The target is a putative heme iron utilization protein from Actinomycetota.

Target sequence: MSNPFTADVIAAITKHMNHDHADDTLLICRGVGGRPTATAARMLTFDGDGGDYAVTVDGTEEEIRIPWERPLRERPEVRPEIVRLYRESAAALHARA

Starting minibinder sequence: QVGSLLMLEYAIEQMEQGEGEGYASPEVIEQALAYQLATARSRRHRRVVLRLRRRFRRAVRRQ

Backbone model:
Amino acid sequence: MSNPFTADVIAAITKHMNHDHADDTLLICRGVGGRPTATAARMLTFDGDGGDYAVTVDGTEEEIRIPWERPLRERPEVRPEIVRLYRESAAALHARA
Amino acid sequence: QVGSLLMLEYAIEQMEQGEGEGYASPEVIEQALAYQLATARSRRHRRVVLRLRRRFRRAVRRQ
């Protein structure tokens, strides 16, 4: 299945998340991403079905995949979905405390 | 929580789109911006907050 997002859209969104929202990206990977002890994370790419992230755990980098709730096809759908992942991750991490 | 940069940015985007009833009030957004600015530990973090504050102030003036 082809990626519905262009290379330019993917680059713009991942760059924005990594430069301006690194802490939020880390929280998503700690929460929904299932890596609660991660110390760093960056968004590598995404497609209609989810995003791929590089996550540092105990000094070792691994790649993880976090699916969207449902398939996405257009750029305006991406922001609300990332916000949803953040909210779920914040809730999940709070429940563990 | 509007305490995170992502949620704060999203709240400001809702104001910019003219949705009247964004998920956070302007007063809450302003307080969150002030908190982020006071606690920012890096030049990059501070720059992001200042950019968001300019967007927020512009959105308020358009009301």
């Amino acid at each position: 299945m082809s990626n519905p997002f262009t290379a330019d859209v993917i680059a713009a969104i991942t760059k924005h998340m990594n430069h301006d929202h690194a802490d939020d990206t880390l929280l998503i990977c700690r929460g929904v991403g299932g890596r609660p002890t991660a110390t760093a994370a960056r968004m590598l790419t995404f497609d209609g079905d989810g995003g791929d992230y590089a996550v540092t755990v105990d000094g070792t980098e691994e790649e993880i995949r976090i699916p969207w709730e449902r398939p996405l096809r257009e750029r305006p759908e991406v922001r609300p979905e990332i916000v949803r992942l953040y909210r779920e991750s914040a809730a999940a991490l709070h429940a563990r405390a | 929580q509007v305490g995170s940069l992502l949620m704060l940015e999203y709240a400001i985007e809702q104001m910019e789109q003219g949705e009247g009833e964004g998920y956070a009030s302007p007063e809450v957004i302003e307080q969150a911006l002030a908190y982020q600015l006071a606690t920012a530990r890096s030049r990059r973090h501070r720059r992001v907050v200042l950019r968001l504050r300019r967007r927020f102030r512009r959105a308020v003036r358009r009301q």

Every structure and every change in binding described here is a computed prediction, not a measurement.

The first step changes binder Glu9 to Tyr, Glu13 to Tyr, Tyr23 to Thr and Val48 to Asn. Both glutamates form salt bridges with target Arg79, Glu9 also hydrogen-bonds to target His16 and His21, and Val48 rests against target Asp20. The variant scores far below the starting design, which remains the running best. It cannot be placed reliably on the target, plausibly because tyrosines cannot supply the charge that pairs with the arginine.

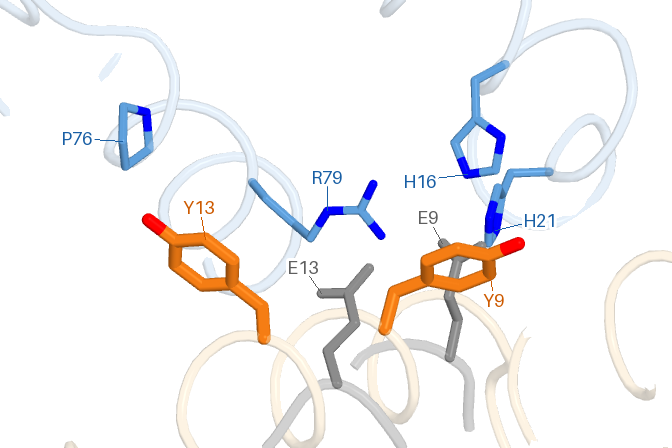
Binder Glu9 to Tyr and Glu13 to Tyr, with old side chains gray, new ones orange, and target His16, His21, Pro76 and Arg79 blue. Here and below, any dashes link polar atoms that lie close in one sampled model; the text follows the consensus of the predictions, so the two can differ.

Next come Met7 to Glu, Tyr23 to Ile, Glu30 to Gln and Arg41 to Lys. Binder Met7 lies against target Val83, Tyr86 and Arg87, Tyr23 grazes that arginine, and the other two make no lasting contact. This scores above the running best, and all four replacements are kept. Glu7 gives up target Val83 but stays against Tyr86 and forms a salt bridge with Arg87, which also gains a backbone hydrogen bond from binder Gln1. The new charge pair is the likeliest contributor, though it is not tested alone.

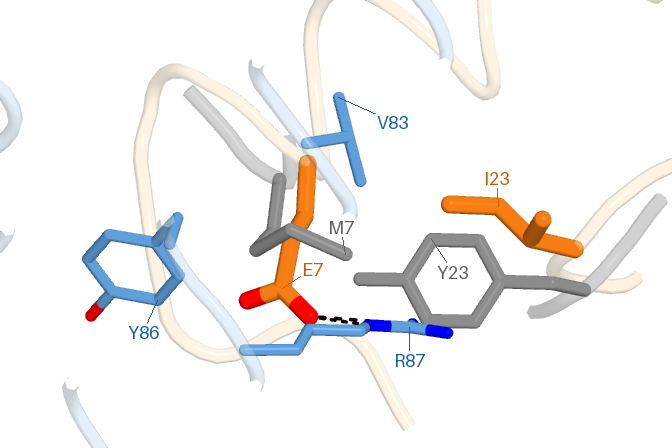
Binder Met7 to Glu and Tyr23 to Ile, with target Val83, Tyr86 and Arg87.

On that background, the binder takes Gln1 to Arg, Leu5 to Phe, Glu7 to Asn and Arg44 to Ile. Gln1 and Glu7 hold target Arg87, Leu5 skims target Asp20, His21 and Asp24, and Arg44 hydrogen-bonds to the backbone of target His19. The result scores far below the running best. No dependable binding mode emerges; losing both a salt bridge and a hydrogen bond may be responsible.

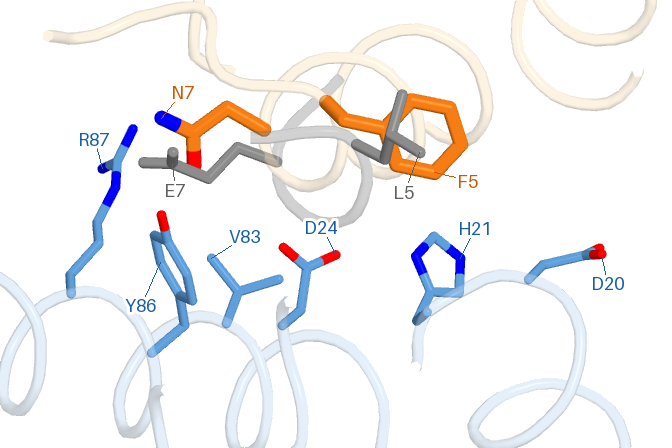
Binder Glu7 to Asn and Leu5 to Phe, overlaid on the earlier pose near target Asp20, His21, Tyr86 and Arg87.

The following step stays within the binder's first helix: Leu6 to Ser, Glu7 to Leu, Glu9 to Thr and Tyr10 to Met. Leu6 sits among target Met17, His21, Asp24, Ile82, Val83 and Tyr86, the glutamates pair with target arginines, and Tyr10 covers target Arg79, Pro80 and Val83. It scores far below the running best, with an uncertain placement. Serine probably leaves a largely hydrophobic pocket unfilled, while both charge pairs are removed too.

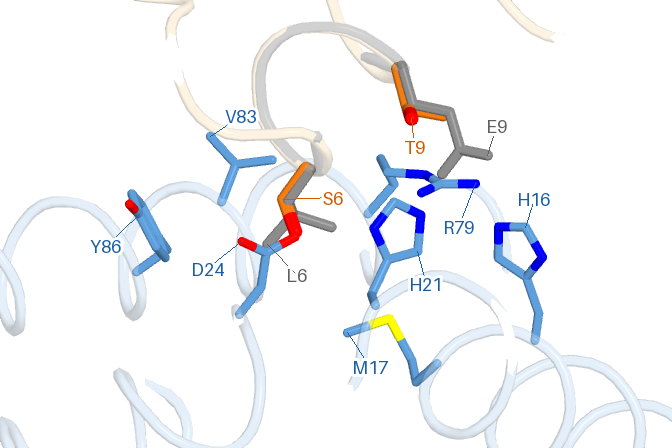
Binder Leu6 to Ser and Glu9 to Thr, overlaid on the earlier pose near target His16, Met17, His21 and Arg79.

Another step combines Ser4 to Ala, Leu6 to Phe, Glu7 to Tyr and Glu9 to Lys. Binder Ser4, Leu6 and Glu7 all touch target Tyr86, while Glu9 engages target His16, His21 and Arg79. Against the running best, this scores far below, and the complex is poorly defined. Phenylalanine may be too bulky for the pocket, and lysine would bring positive charge up to the target arginine.

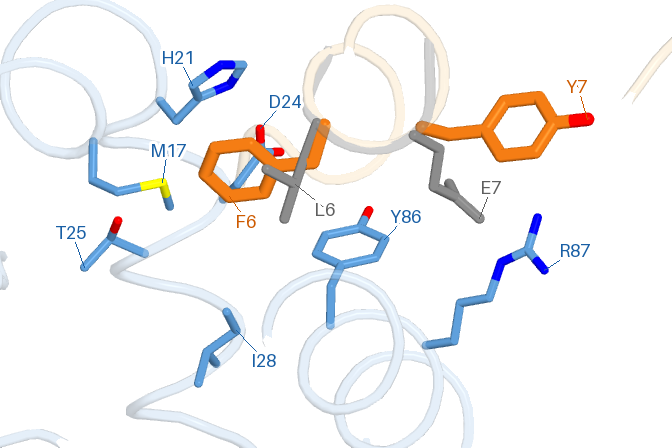
Binder Leu6 to Phe and Glu7 to Tyr, overlaid on the earlier pose near target Met17, His21, Tyr86 and Arg87.

Then come Gly3 to Leu, Gln17 to Asn, Val28 to Thr and His45 to Glu. Binder Gly3 brushes target Tyr86 and His45 brushes target Asp23; the others have no persistent partner. The variant scores about level with the running best and is not kept. Binder Glu13 and Ile23 settle against target Arg79 and Arg87 respectively, but binder Gln1 loses its hydrogen bond and Glu45 sits near the similarly charged target Asp23. Gains and losses may cancel.

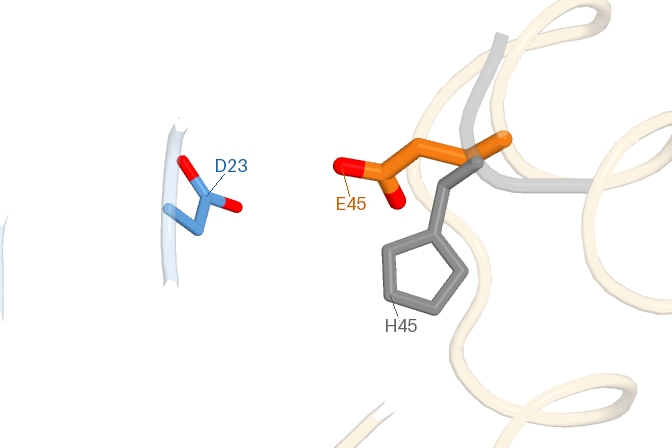
Binder His45 to Glu beside target Asp23.

The next replacements are Val2 to Leu, Leu6 to Gln and His45 to Gln. Binder Val2 and His45 make only glancing contact with target Arg87 and Asp23, whereas Leu6 fills the pocket. This design scores far below the running best and finds no convincing position. Since the other two sites are peripheral, burying a polar amide at position 6 is the likeliest cause.

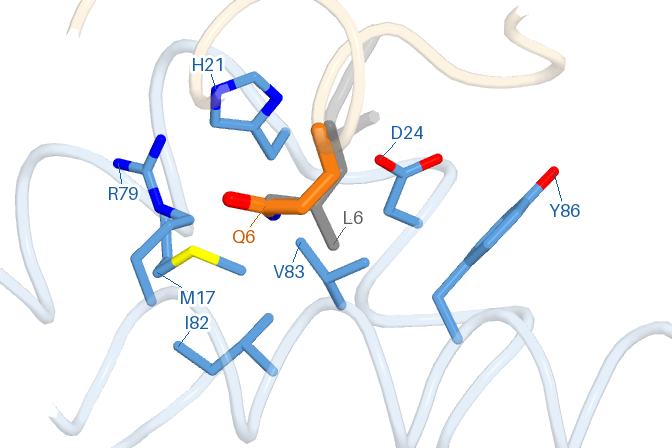
Binder Leu6 to Gln among target Met17, His21, Ile82, Val83 and Tyr86.

Val2 to Ile is then tried with Gly3 to Leu and Gln17 to Asn. Binder Val2 and Gly3 lie at the fringe, by target Arg87 and Tyr86, and Gln17 is outside the interface. The combination scores above the running best and takes its place. Leu3 grazes target Arg87, binder Glu13 and Ile23 again settle against the target arginines, and Gln1 again loses its hydrogen bond. Those shifts also appeared in the level-scoring variant, so the difference may lie in adding Ile2 or in retaining Val28 and His45.

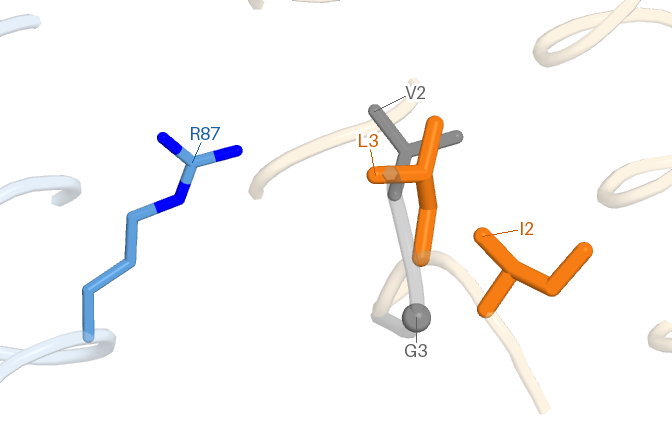
Binder Gly3 to Leu and Val2 to Ile near target Arg87.

From there, the binder receives Glu13 to Lys, Arg44 to Phe and Val48 to Ala. The old residues touch target Arg79, His19 and Asp20, respectively. The step scores far below the running best. Phe44 still leans on the target histidine, but Lys13 and Ala48 both lose their partners. Reversing the charge opposite an arginine is probably costly, and alanine seems too short to reach the surface.

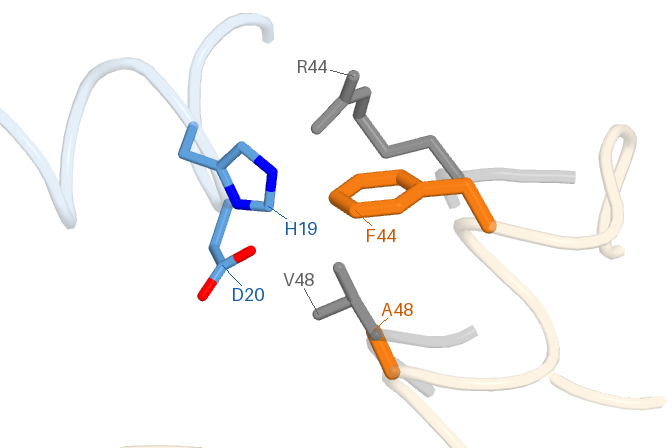
Binder Arg44 to Phe and Val48 to Ala, with target His19 and Asp20.

Glu27 to Ala, Ala34 to Glu and Val49 to Ala alter the binder's second and third helices at sites with no sustained target contact. Together they score above the running best and are carried forward. The new residues also stay clear of the target, so contacts do not explain the gain; an effect on the binder's own fold is possible.

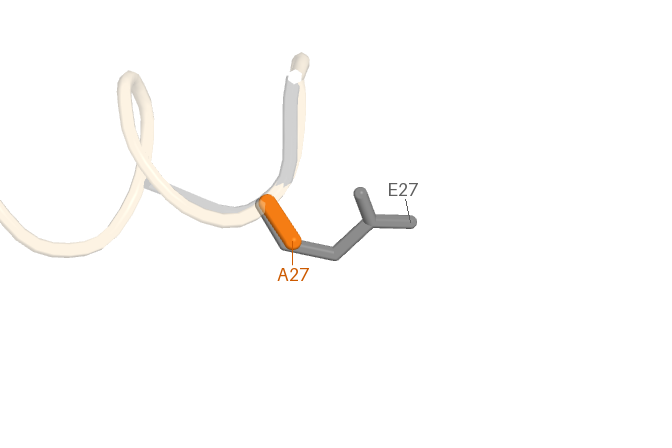
Binder Glu27 to Ala, with no target residue close enough to draw.

The next step makes Leu5 to Thr, Glu7 to Tyr, Tyr10 to Lys and Arg51 to Asn. Binder Leu5 is marginal, Glu7 pairs with target Arg87, Tyr10 covers target Arg79, Pro80 and Val83, and Arg51 pairs with target Asp20. It scores far below the running best, without a trustworthy docked arrangement. Removing both salt bridges and setting lysine beside a target arginine could each contribute.

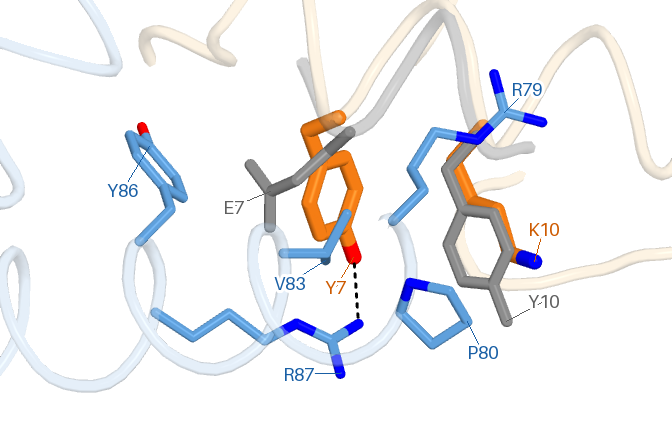
Binder Glu7 to Tyr and Tyr10 to Lys, with target Arg79, Pro80, Val83, Tyr86 and Arg87.

Leu6 to Ser now comes with Tyr10 to Trp, Ile23 to Met and Val48 to Ala. Binder Leu6 and Tyr10 share target Val83, Ile23 just reaches target Arg87, and Val48 meets target Asp20. The variant scores far below the running best, and its placement is unresolved. As before, serine probably cannot stand in for the buried leucine, which leaves tryptophan impossible to judge separately.

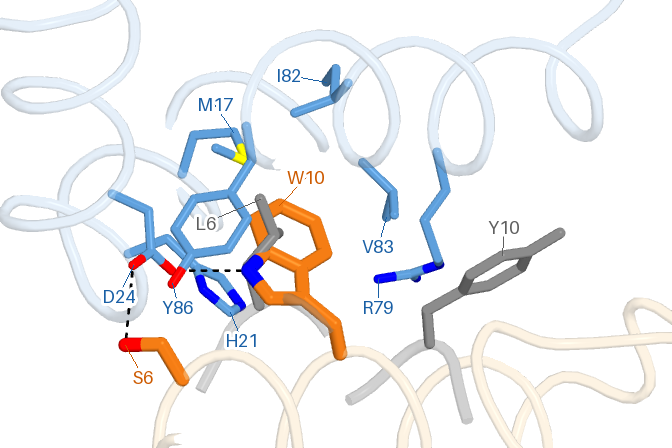
Binder Tyr10 to Trp and Leu6 to Ser, with target Met17, Arg79, Ile82, Val83 and Tyr86.

Met15 to Ile, Gly20 to Pro and Val28 to Thr involve binder residues with no regular target partner. This scores roughly even with the running best, which stands. None of the new side chains engages the target, and these sites appear fairly tolerant.

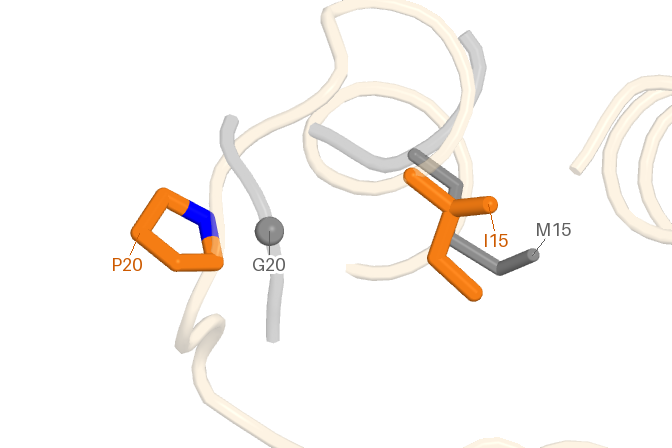
Binder Met15 to Ile and Gly20 to Pro, with no target residue within drawing range.

A further step brings Glu7 to Ala, Arg44 to Gly, His45 to Phe and Arg51 to Asp. Binder Glu7 and Arg51 form salt bridges with target Arg87 and Asp20, Arg44 holds target His19, and His45 skims target Asp23. The design scores far below the running best and has no well-defined pose. It probably loses anchors on both contacting helices, and Asp51 would face a target aspartate.

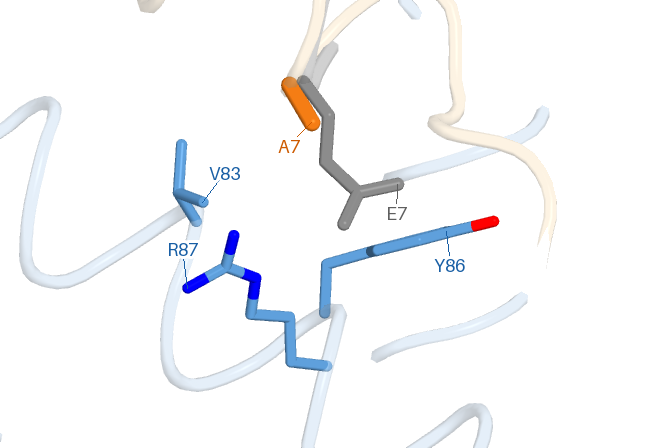
Binder Glu7 to Ala beside target Val83, Tyr86 and Arg87.

Next are Leu6 to Ile, Glu13 to Gln, Arg44 to His and Val48 to Lys. Binder Leu6 occupies the pocket, and the others touch target Arg79, His19 and Asp20, respectively. This scores below the running best. Ile6 stays in place but loses target Ile82 and Val83, while Gln13 offers target Arg79 a hydrogen bond instead of a salt bridge. His44 and Lys48 keep their partners, and binder Arg55 now sits near that same target arginine. Poorer pocket filling and charge matching are plausible causes.

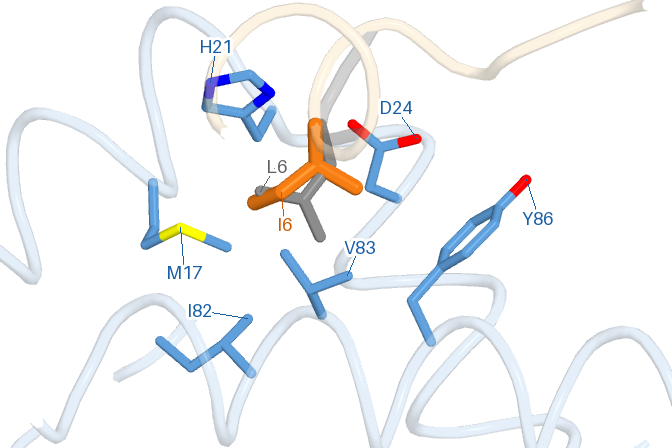
Binder Leu6 to Ile among target Met17, His21, Asp24, Ile82, Val83 and Tyr86.

Glu13 to Tyr is then joined by Ile23 to Tyr and Val48 to Phe. Binder Glu13 pairs with target Arg79, Ile23 grazes target Arg87, and Val48 rests on target Asp20. The result scores below the running best. Tyr23 reaches target Val83 and Arg87, and Phe48 spreads over target His16, Asp20 and His21, but Tyr13 finds no partner and binder Glu7 no longer packs against target Arg87. The added aromatic contact apparently does not repay the lost salt bridge at position 13.

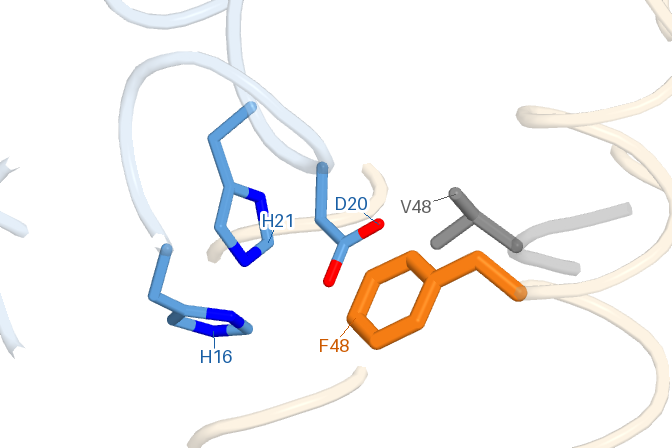
Binder Val48 to Phe with target His16, Asp20 and His21.

The overall best design carries Val2 to Ile, Gly3 to Leu, Met7 to Glu, Gln17 to Asn, Tyr23 to Ile, Glu27 to Ala, Glu30 to Gln, Ala34 to Glu, Arg41 to Lys and Val49 to Ala. It scores far above the start, with a confidently predicted interface.

Final sequence: QILSLLELEYAIEQMENGEGEGIASPAVIQQALEYQLATAKSRRHRRVALRLRRRFRRAVRRQ

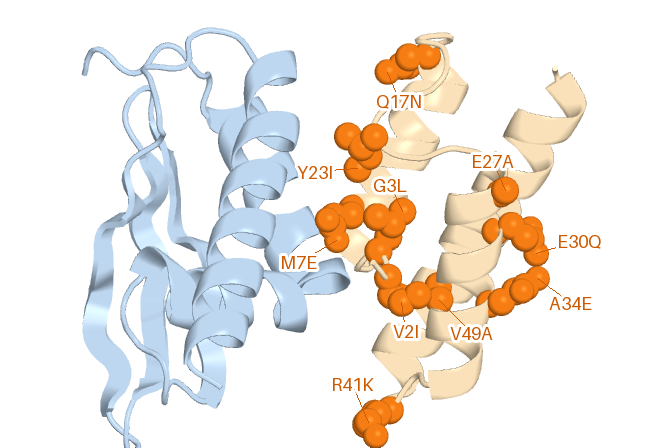
The whole final complex, with the target pale blue, the binder pale orange and side chains that differ from the start as orange spheres.

The predictions favor a binder whose first helix puts leucine at position 6 into the pocket lined by target Met17, Ile82, Val83 and Tyr86, with binder Ser4 and Tyr10 packing nearby. Around it they favor glutamates: position 7 for target Arg87, position 9 for target His16, His21 and Arg79, and position 13 for target Arg79. On the binder's third helix, they favor Arg44 against target His19, with Val48 and Arg51 at target Asp20. Because replacements always come in groups, each preference is an inference, but the pattern argues against polar or differently shaped residues at position 6, removing or reversing the paired charges, and trading a salt bridge for aromatic bulk.